# Fitting a nanobody to the strands and charges of a DUF4286 protein

The site on this DUF4286 family protein poses a mixed chemical problem. Its strands expose hydrophobic side chains alongside backbone groups that need hydrogen bonds, and both acidic and basic residues lie close by. A binder has to cover the greasy surface without leaving buried polar groups unpaired.

The target sequence is: MILYNVTIKPDWDIHEAWVEWMKGEHFNDMQSTGLIKRCQLLRLLDMDESDGPTYACQYFLDGLADYQEYLDKFADDMRQRGDRLWAGKYVAFRSLMEIVN

The starting nanobody is: QVQLQESGGGLVQAGGSLRLSCAASAAVVSLNAMGWYRQAPGKERAAAAAAFSNGKIMAADSVKGRFTISRDNAKNTVYLQMNSLKPEDTAVYYCAADAEDYYASLYWGQGTQVTVSS

Co-folded model of the target and the binder:
Amino acid sequence: MILYNVTIKPDWDIHEAWVEWMKGEHFNDMQSTGLIKRCQLLRLLDMDESDGPTYACQYFLDGLADYQEYLDKFADDMRQRGDRLWAGKYVAFRSLMEIVN
Amino acid sequence: QVQLQESGGGLVQAGGSLRLSCAASAAVVSLNAMGWYRQAPGKERAAAAAAFSNGKIMAADSVKGRFTISRDNAKNTVYLQMNSLKPEDTAVYYCAADAEDYYASLYWGQGTQVTVSS
Repeated sequence: MILYNVTIKPDWDIHEAWVEWMKGEHFNDMQSTGLIKRCQLLRLLDMDESDGPTYACQYFLDGLADYQEYLDKFADDMRQRGDRLWAGKYVAFRSLMEIVN
Repeated sequence: QVQLQESGGGLVQAGGSLRLSCAASAAVVSLNAMGWYRQAPGKERAAAAAAFSNGKIMAADSVKGRFTISRDNAKNTVYLQMNSLKPEDTAVYYCAADAEDYYASLYWGQGTQVTVSS
């Protein structure tokens, strides 16, 4: 099983709306691809929060082939949907992990 | 893709300072983030700080106030100024970069040892 993790730091002034959008809309959009089986939103503890909180958006996929298909077919559209609302008001980076237990 | 060249590690007394540097040879892609992870003996690798191309940062609360991350976008270089060093800061420090290429996750340097003696 593959964990696609996106670490995101939204600005303080948008973070509540961003969390509501993530939970109420974006996770449903991700799951509607048929490739993302589960979504989880975590807030990172022990982070410097002077200019915003830090979250992990975790997307669970069955395998690397499903991740590759997500990238090829959906990732650009999903990024554009987020950027229409939040461009310039967050930073994020990606990490890809295999669940080994 | 991206090759990372680290420098600036070494042995220092507690209370001392070190400045780490990491230059990226980015041939064809923009770098979204450059940062530092550290791995203490017997521990998993953990994020210390990252700097984004737009000037924003992420940092662990444990390094706030003592470590300062900065980035020179023109040189594709990230710096970690480490002040008031403690023995607990002893670790291998890894440079990492998140390129804007479509299929890459993080690119990693080979690591530089920082040893803080009491």

Residues are numbered sequentially along each chain, not by an antibody scheme. All structures and outcomes here come from calculation, not experiment.

At the start, the binder's Phe52, in the CDR2 loop, rests on target Val91, Ala92 and Phe93, while Asn32 in CDR1 hydrogen-bonds to the backbone of that alanine. Binder Ala59, Asp61 and Lys64 hold the target loop from Asp46 to Asp48, and CDR3 reaches target Arg94 and the helical Leu71. Each design modifies the best one so far, called the reference, and is compared with it.

## The strand around target Phe93 and its neighbors

The first design combines K56R, A99P and S105V, and it comes out ahead in the prediction. Binder Lys56 forms a salt bridge with target Asp11, whereas arginine's broader charged group also reaches Asp51. In CDR3, Pro99 gains a backbone hydrogen bond to target Arg94 as Asp101 loses its own, and position 105 finds no steady partner before or after. Binder Ala33, Tyr37 and Ala96 close around target Phe93, displacing Met58 from that ring. The added charge pairing may help, though no substitution is isolated. All three enter the reference.

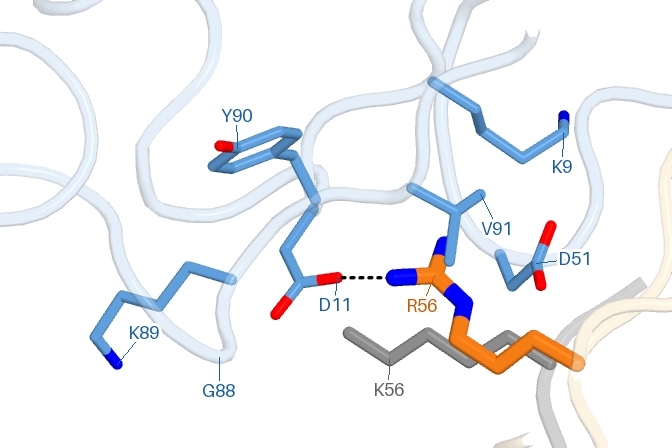
K56R near target Asp11, Asp51 and Val91, with the old side chain gray, the new one orange and target residues blue. In every panel, a dashed line is a polar contact in that particular model; some don't hold up in repeat predictions, and the text doesn't count them.

R56G with Y102E is strongly disfavored by the calculation. Glycine removes the side chain that pairs with target Asp11 and Asp51. Glutamate replaces a CDR3 tyrosine that now hydrogen-bonds to target Tyr4 and lies against Ala75, Arg79 and Arg94. No reliable complex emerges, so the new contacts are unknown, and the reference stands.

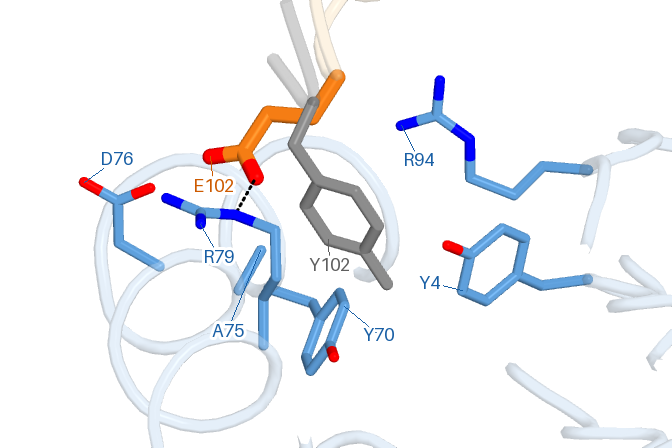
Y102E among target Tyr4, Ala75, Asp76, Arg79 and Arg94.

Pairing M58Y with D98W is expected to hurt badly. In the reference, binder Met58 lies over target Thr7, Ile8, Lys9 and Val91, and binder Asp98 engages both the charge and the backbone of target Arg94. The variant cannot be placed with confidence. Bulky rings may crowd these spots, and tryptophan cannot supply the salt bridge. Neither is kept.

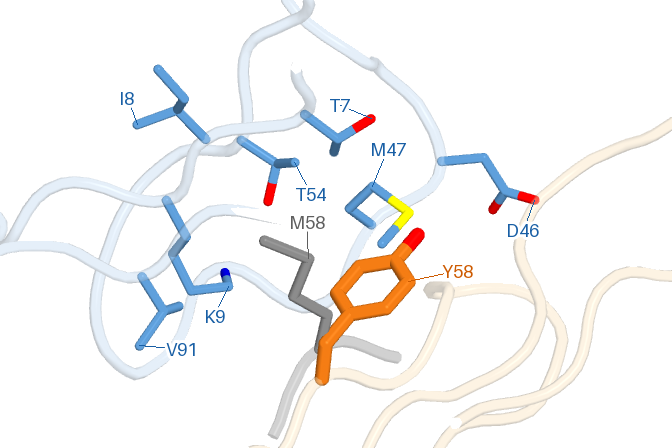
M58Y, with the variant laid onto the reference pose, near target Thr7, Ile8, Lys9 and Val91.

A design carrying N32D and F52M falls far behind in the prediction and is dropped. Both positions face the target strand at Ala92, and the altered binder has no convincing pose. Plausibly, aspartate lacks the hydrogen-bond donor that asparagine offers the backbone, while methionine covers target Val91 to Phe93 less well than a flat ring.

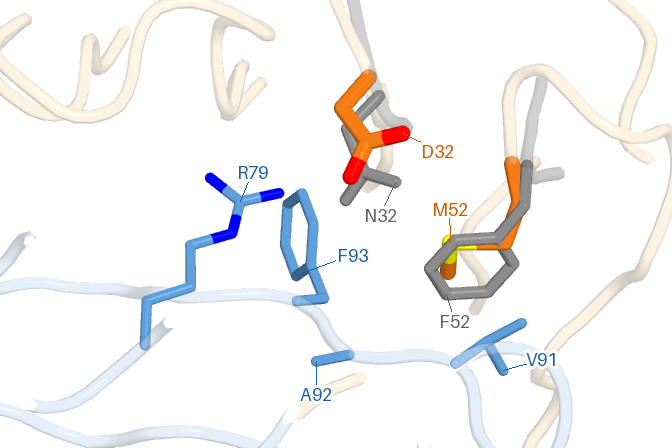
F52M and N32D beside target Val91, Ala92 and Phe93.

The calculation favors D98E together with L106A. Binder Glu98 keeps the salt bridge and hydrogen bond that aspartate makes with target Arg94. Binder Leu106 lies across target Arg94, Ser95 and Leu96, whereas alanine touches Phe93 and forms a backbone-to-backbone hydrogen bond with Arg94. Binder Val105 also meets that arginine, although Pro99 and Tyr102 let go of it. A smaller side chain may allow the backbones to approach more closely. Both substitutions are carried forward.

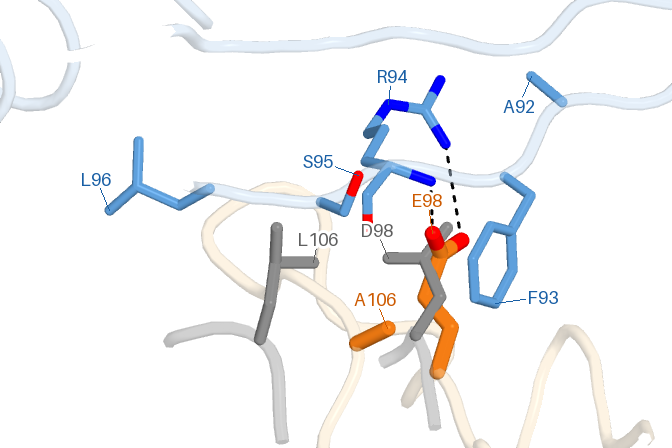
D98E and L106A along the target strand from Ala92 to Leu96.

With R56H and E98M, the design comes out far behind in the prediction. Histidine is shorter than arginine and mostly neutral, a poor substitute opposite target Asp11 and Asp51, and methionine offers target Arg94 no charge. Losing these pairings could explain why no dependable pose is found. The reference is unchanged.

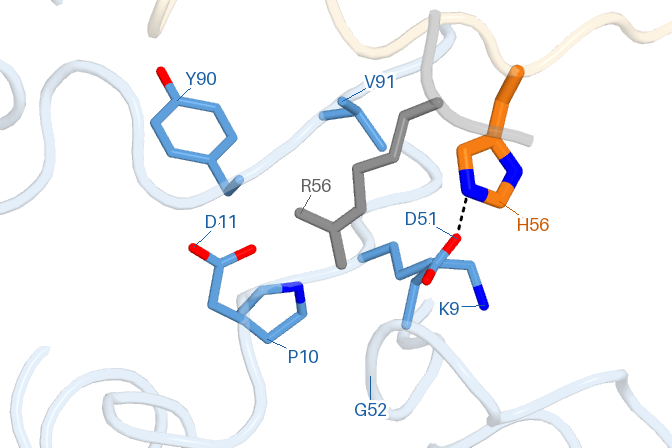
R56H near target Asp11, Asp51 and Val91.

## CDR3 and the target's helical flank

A96V plus Y102I is expected to hurt considerably and is set aside. Binder Ala96 sits against target Phe93, but the larger valine only grazes it. Binder Ile102 still touches target Asp76 and Arg79, yet lacks the backbone hydrogen bond to Arg79 seen with tyrosine. Binder Val105 also loses target Arg94. These branched side chains may shift how CDR3 sits.

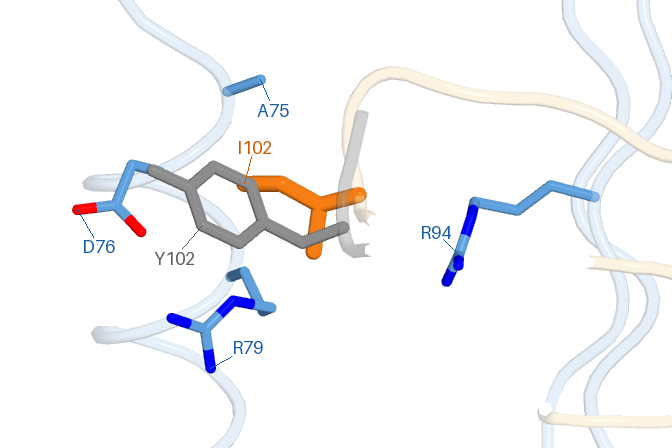
Y102I beside target Ala75, Asp76, Arg79 and Arg94.

Y102D and Y103H together come out ahead in the prediction. Binder Asp102 retains the backbone hydrogen bond to target Arg79 and adds a salt bridge with it. Where binder Tyr103 touches only target Leu71, histidine also meets Ala75 and hydrogen-bonds to Asp76. These compact polar residues appear to suit the charged helical surface, and the pair joins the reference.

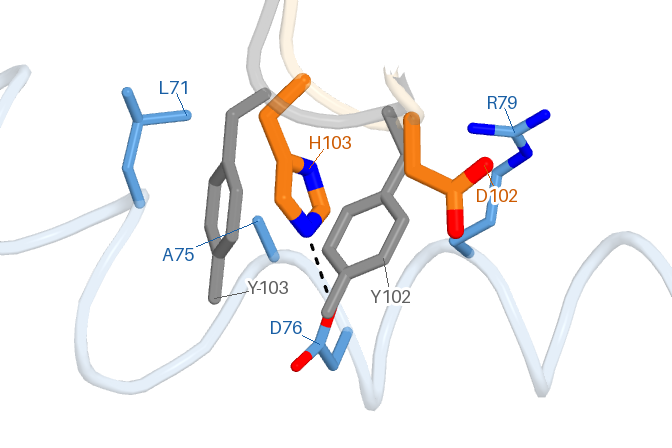
Y103H and Y102D with target Leu71, Ala75, Asp76 and Arg79.

Combining E98H with V105A is heavily disfavored by the calculation. Binder His98 preserves glutamate's packing and its hydrogen bond to the backbone of target Arg94, but loses the salt bridge. Binder Val105 by now touches target Tyr4, Arg94, Ser95 and Leu96, while alanine reaches only Ser95 and Leu96. Lost charge, thinner packing or both could be responsible, and neither substitution stays.

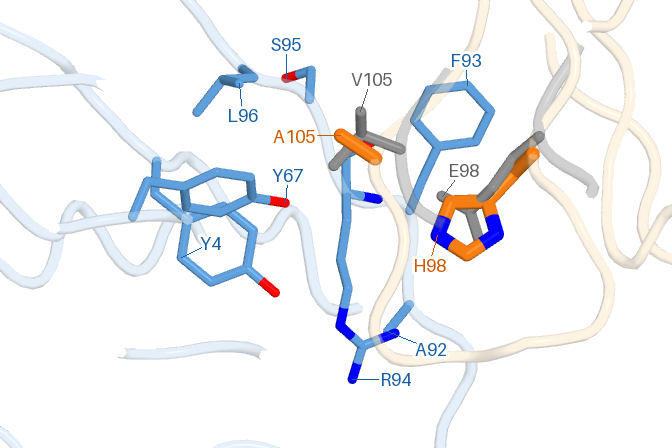
V105A and E98H near target Tyr4 and the strand from Ala92 to Leu96.

The pair D102Y and H103R lands far behind in the prediction and is discarded. Binder Arg103 forms a salt bridge with target Asp76, and the tyrosine hydrogen-bonds to the same residue. However, the salt bridge to target Arg79 and histidine's packing on the helix disappear, and binder Ala33, Tyr37 and Ala96 all leave target Phe93. Attractive local contacts may come at the expense of fit elsewhere.

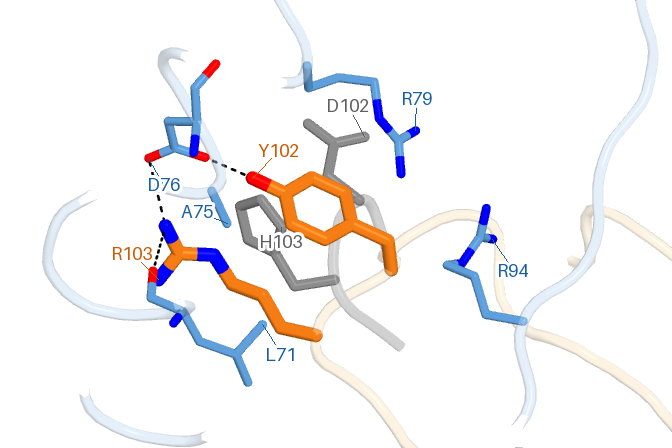
D102Y and H103R beside target Leu71, Ala75, Asp76 and Arg79.

## The target's acidic loops and its arginines

The calculation disfavors the combination of R56K, D102Y and H103Y, which restores three starting residues. Binder Lys56 holds target Asp11 but misses Asp51. The tyrosines still touch the helix, without the salt bridge to target Arg79 or the hydrogen bond to Asp76. These polar losses are a likely cause, and the reference holds.

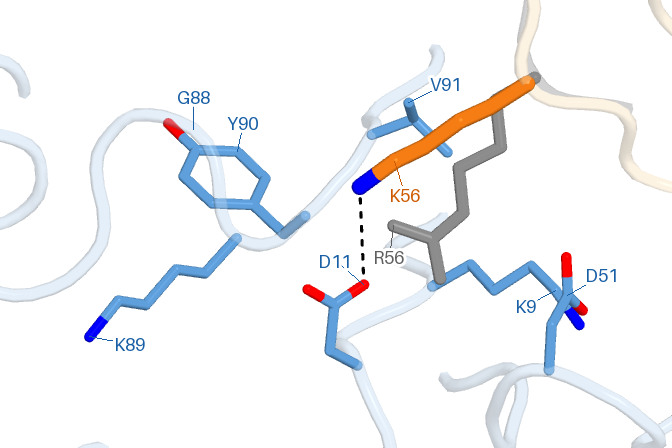
R56K with target Asp11, Asp51, Gly88 and Val91.

R56K, E98D and D102E, which all conserve charge, are together expected to hurt. Lysine again misses target Asp51. Binder Asp98 keeps glutamate's contacts, and Glu102 pairs with target Arg94 as well as Arg79, but binder Val105 withdraws from target Tyr4, Arg94 and Ser95. Side-chain length and shape thus seem to matter beyond charge. The design is not kept.

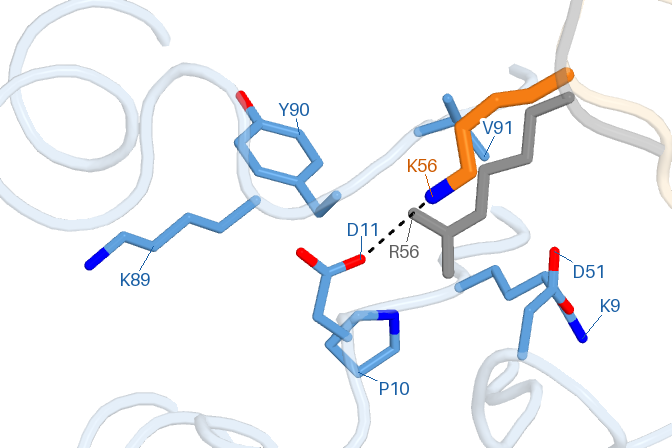
R56K near target Pro10, Asp11, Asp51 and Val91.

When R56K and E98D come with H103G, the design trails in the prediction and is also dropped. The bridge to target Asp51 is lost, while binder Asp98 still holds target Arg94. Glycine gives up histidine's contacts with target Ala75 and Asp76 and scarcely brushes Leu71. New backbone hydrogen bonds from binder Pro99 and Asp102 to target Arg94 apparently do not compensate.

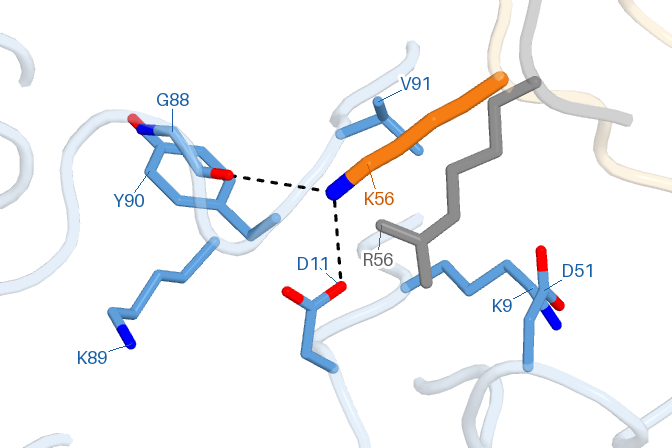
R56K beside target Lys9, Asp11, Asp51 and Val91.

## The rim and the strand surface

L31F with A104Q is favored by the calculation, and this design becomes the reference. Binder position 31, in CDR1, has no stable target contact as either leucine or phenylalanine. Position 104, in CDR3, only skims target Arg94 before and after, and binder Ala33 loses its contact with target Phe93. The contacts do not explain the gain.

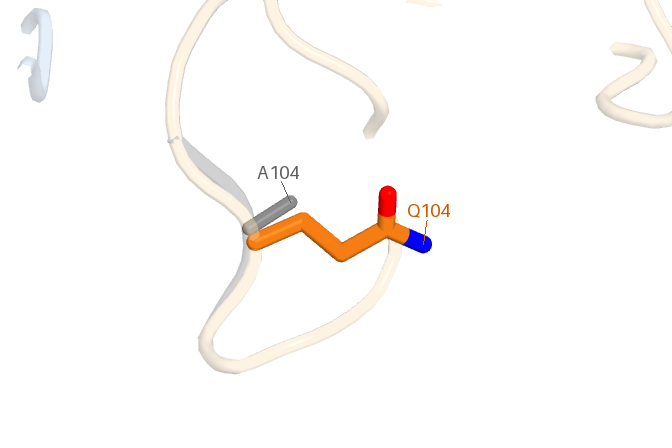
A104Q, with no target residue close enough to be drawn.

Three CDR2 substitutions, F52M, N54P and I57K, put the design far behind in the prediction, with no trustworthy pose. Binder Asn54 and Ile57 hardly meet the target, whereas Phe52 covers target Val91 to Phe93. Losing that ring is a plausible cause, though proline could also distort the loop. None is retained.

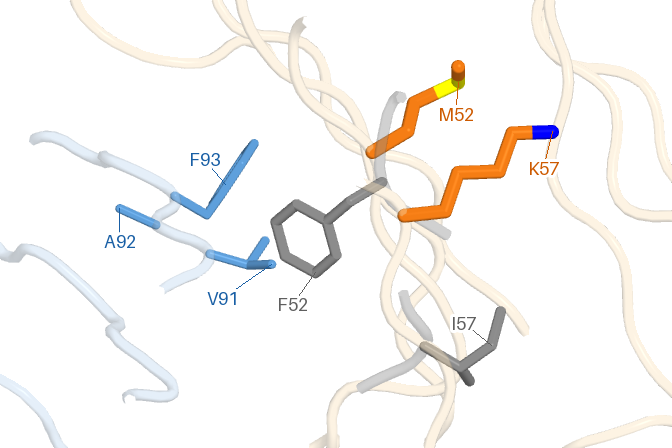
F52M and I57K with target Val91, Ala92 and Phe93.

N32Y and R56Y are jointly expected to hurt severely, so the reference remains. One tyrosine replaces the small amide bonded to the backbone of target Ala92, and the other removes the positive charge between target Asp11 and Asp51. The binder's placement becomes uncertain, perhaps through crowding and lost charge pairing.

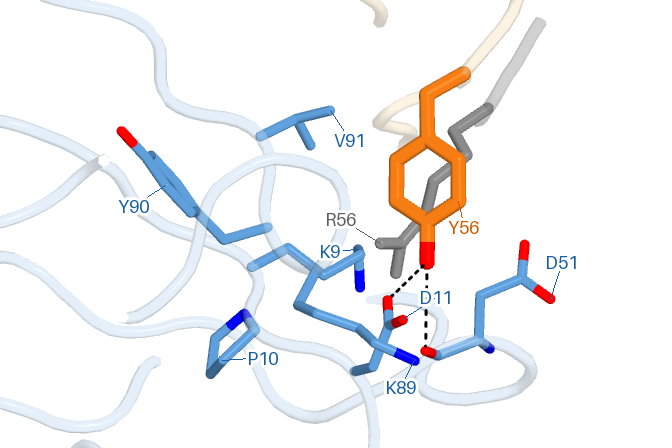
R56Y near target Asp11, Asp51 and Val91.

The calculation strongly disfavors F52L combined with D102S, and neither is adopted. Leucine is hydrophobic but lacks the flat face that phenylalanine lays on target Val91 to Phe93. Serine removes a like charge from beside target Asp76, but also gives up the salt bridge with Arg79. Without a credible pose, either loss remains a possible cause.

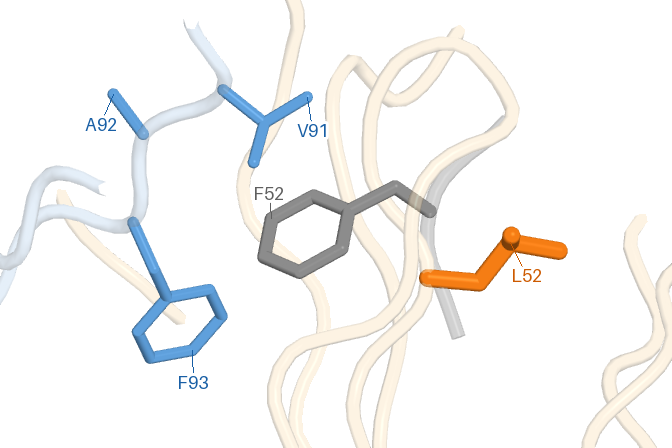
F52L beside target Val91, Ala92 and Phe93.

A design with R56K, E98D and V105A comes out far behind in the prediction. Lysine misses target Asp51, and aspartate keeps hold of target Arg94. Binder Ala105 loses valine's packing on target Tyr4 and Arg94 to Leu96, while binder His103 releases target Ala75 and Asp76. The other designs that introduce R56K with E98D suffer less, which suggests that valine's bulk matters.

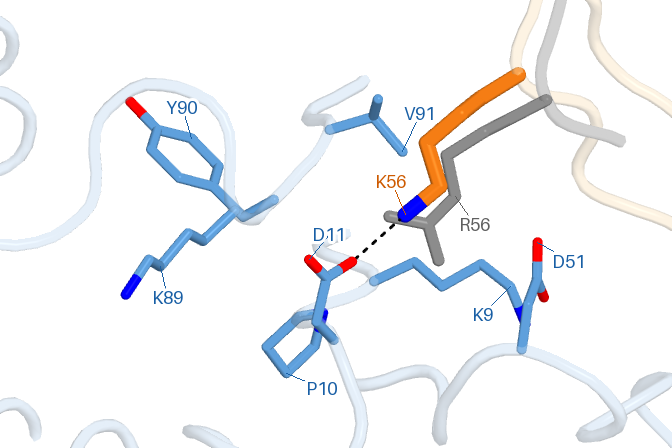
R56K among target Lys9, Asp11, Asp51 and Val91.

## What this target wants from a binder

The best design overall is the reference formed by adding L31F and A104Q, and it comes out far ahead of the start in the prediction. It also carries K56R, D98E, A99P, Y102D, Y103H, S105V and L106A.

Its sequence is: QVQLQESGGGLVQAGGSLRLSCAASAAVVSFNAMGWYRQAPGKERAAAAAAFSNGRIMAADSVKGRFTISRDNAKNTVYLQMNSLKPEDTAVYYCAAEPEDDHQVAYWGQGTQVTVSS

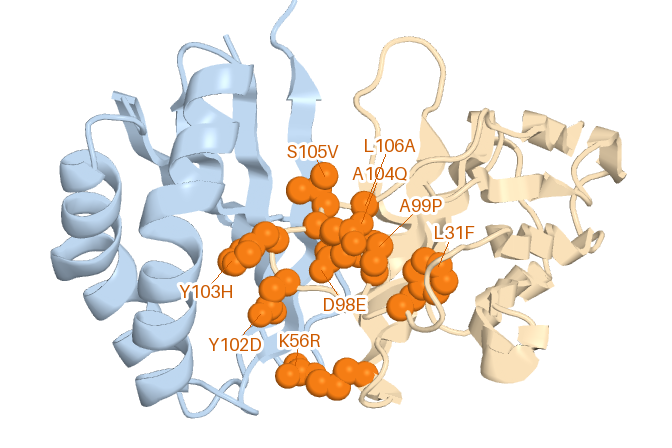
The whole final complex, with the target pale blue, the binder pale orange and side chains that differ from the start as orange spheres.

The predictions favor hydrophobic cover for target Phe93, supplied by binder Tyr37, Phe52 and Trp108 and the small Ala96 and Ala106, with Val105 filling the space by target Tyr4 and Leu96. Binder Asn32, Glu98 and Ala106 hydrogen-bond to the strand's backbone, while binder Ala59, Asp61 and Lys64 still hold the target loop around Asp48.

Around that center, the predictions favor matched polar groups: arginine at binder position 56 for target Asp11 and Asp51, an acid at 98 for target Arg94, aspartate at 102 for target Arg79, and histidine at 103 for target Asp76. They disfavor designs that replace the binder's Phe52, Asn32 or Arg56, neutralize position 98 or shrink Val105. Because the substitutions always come in groups, each single-position preference remains an inference.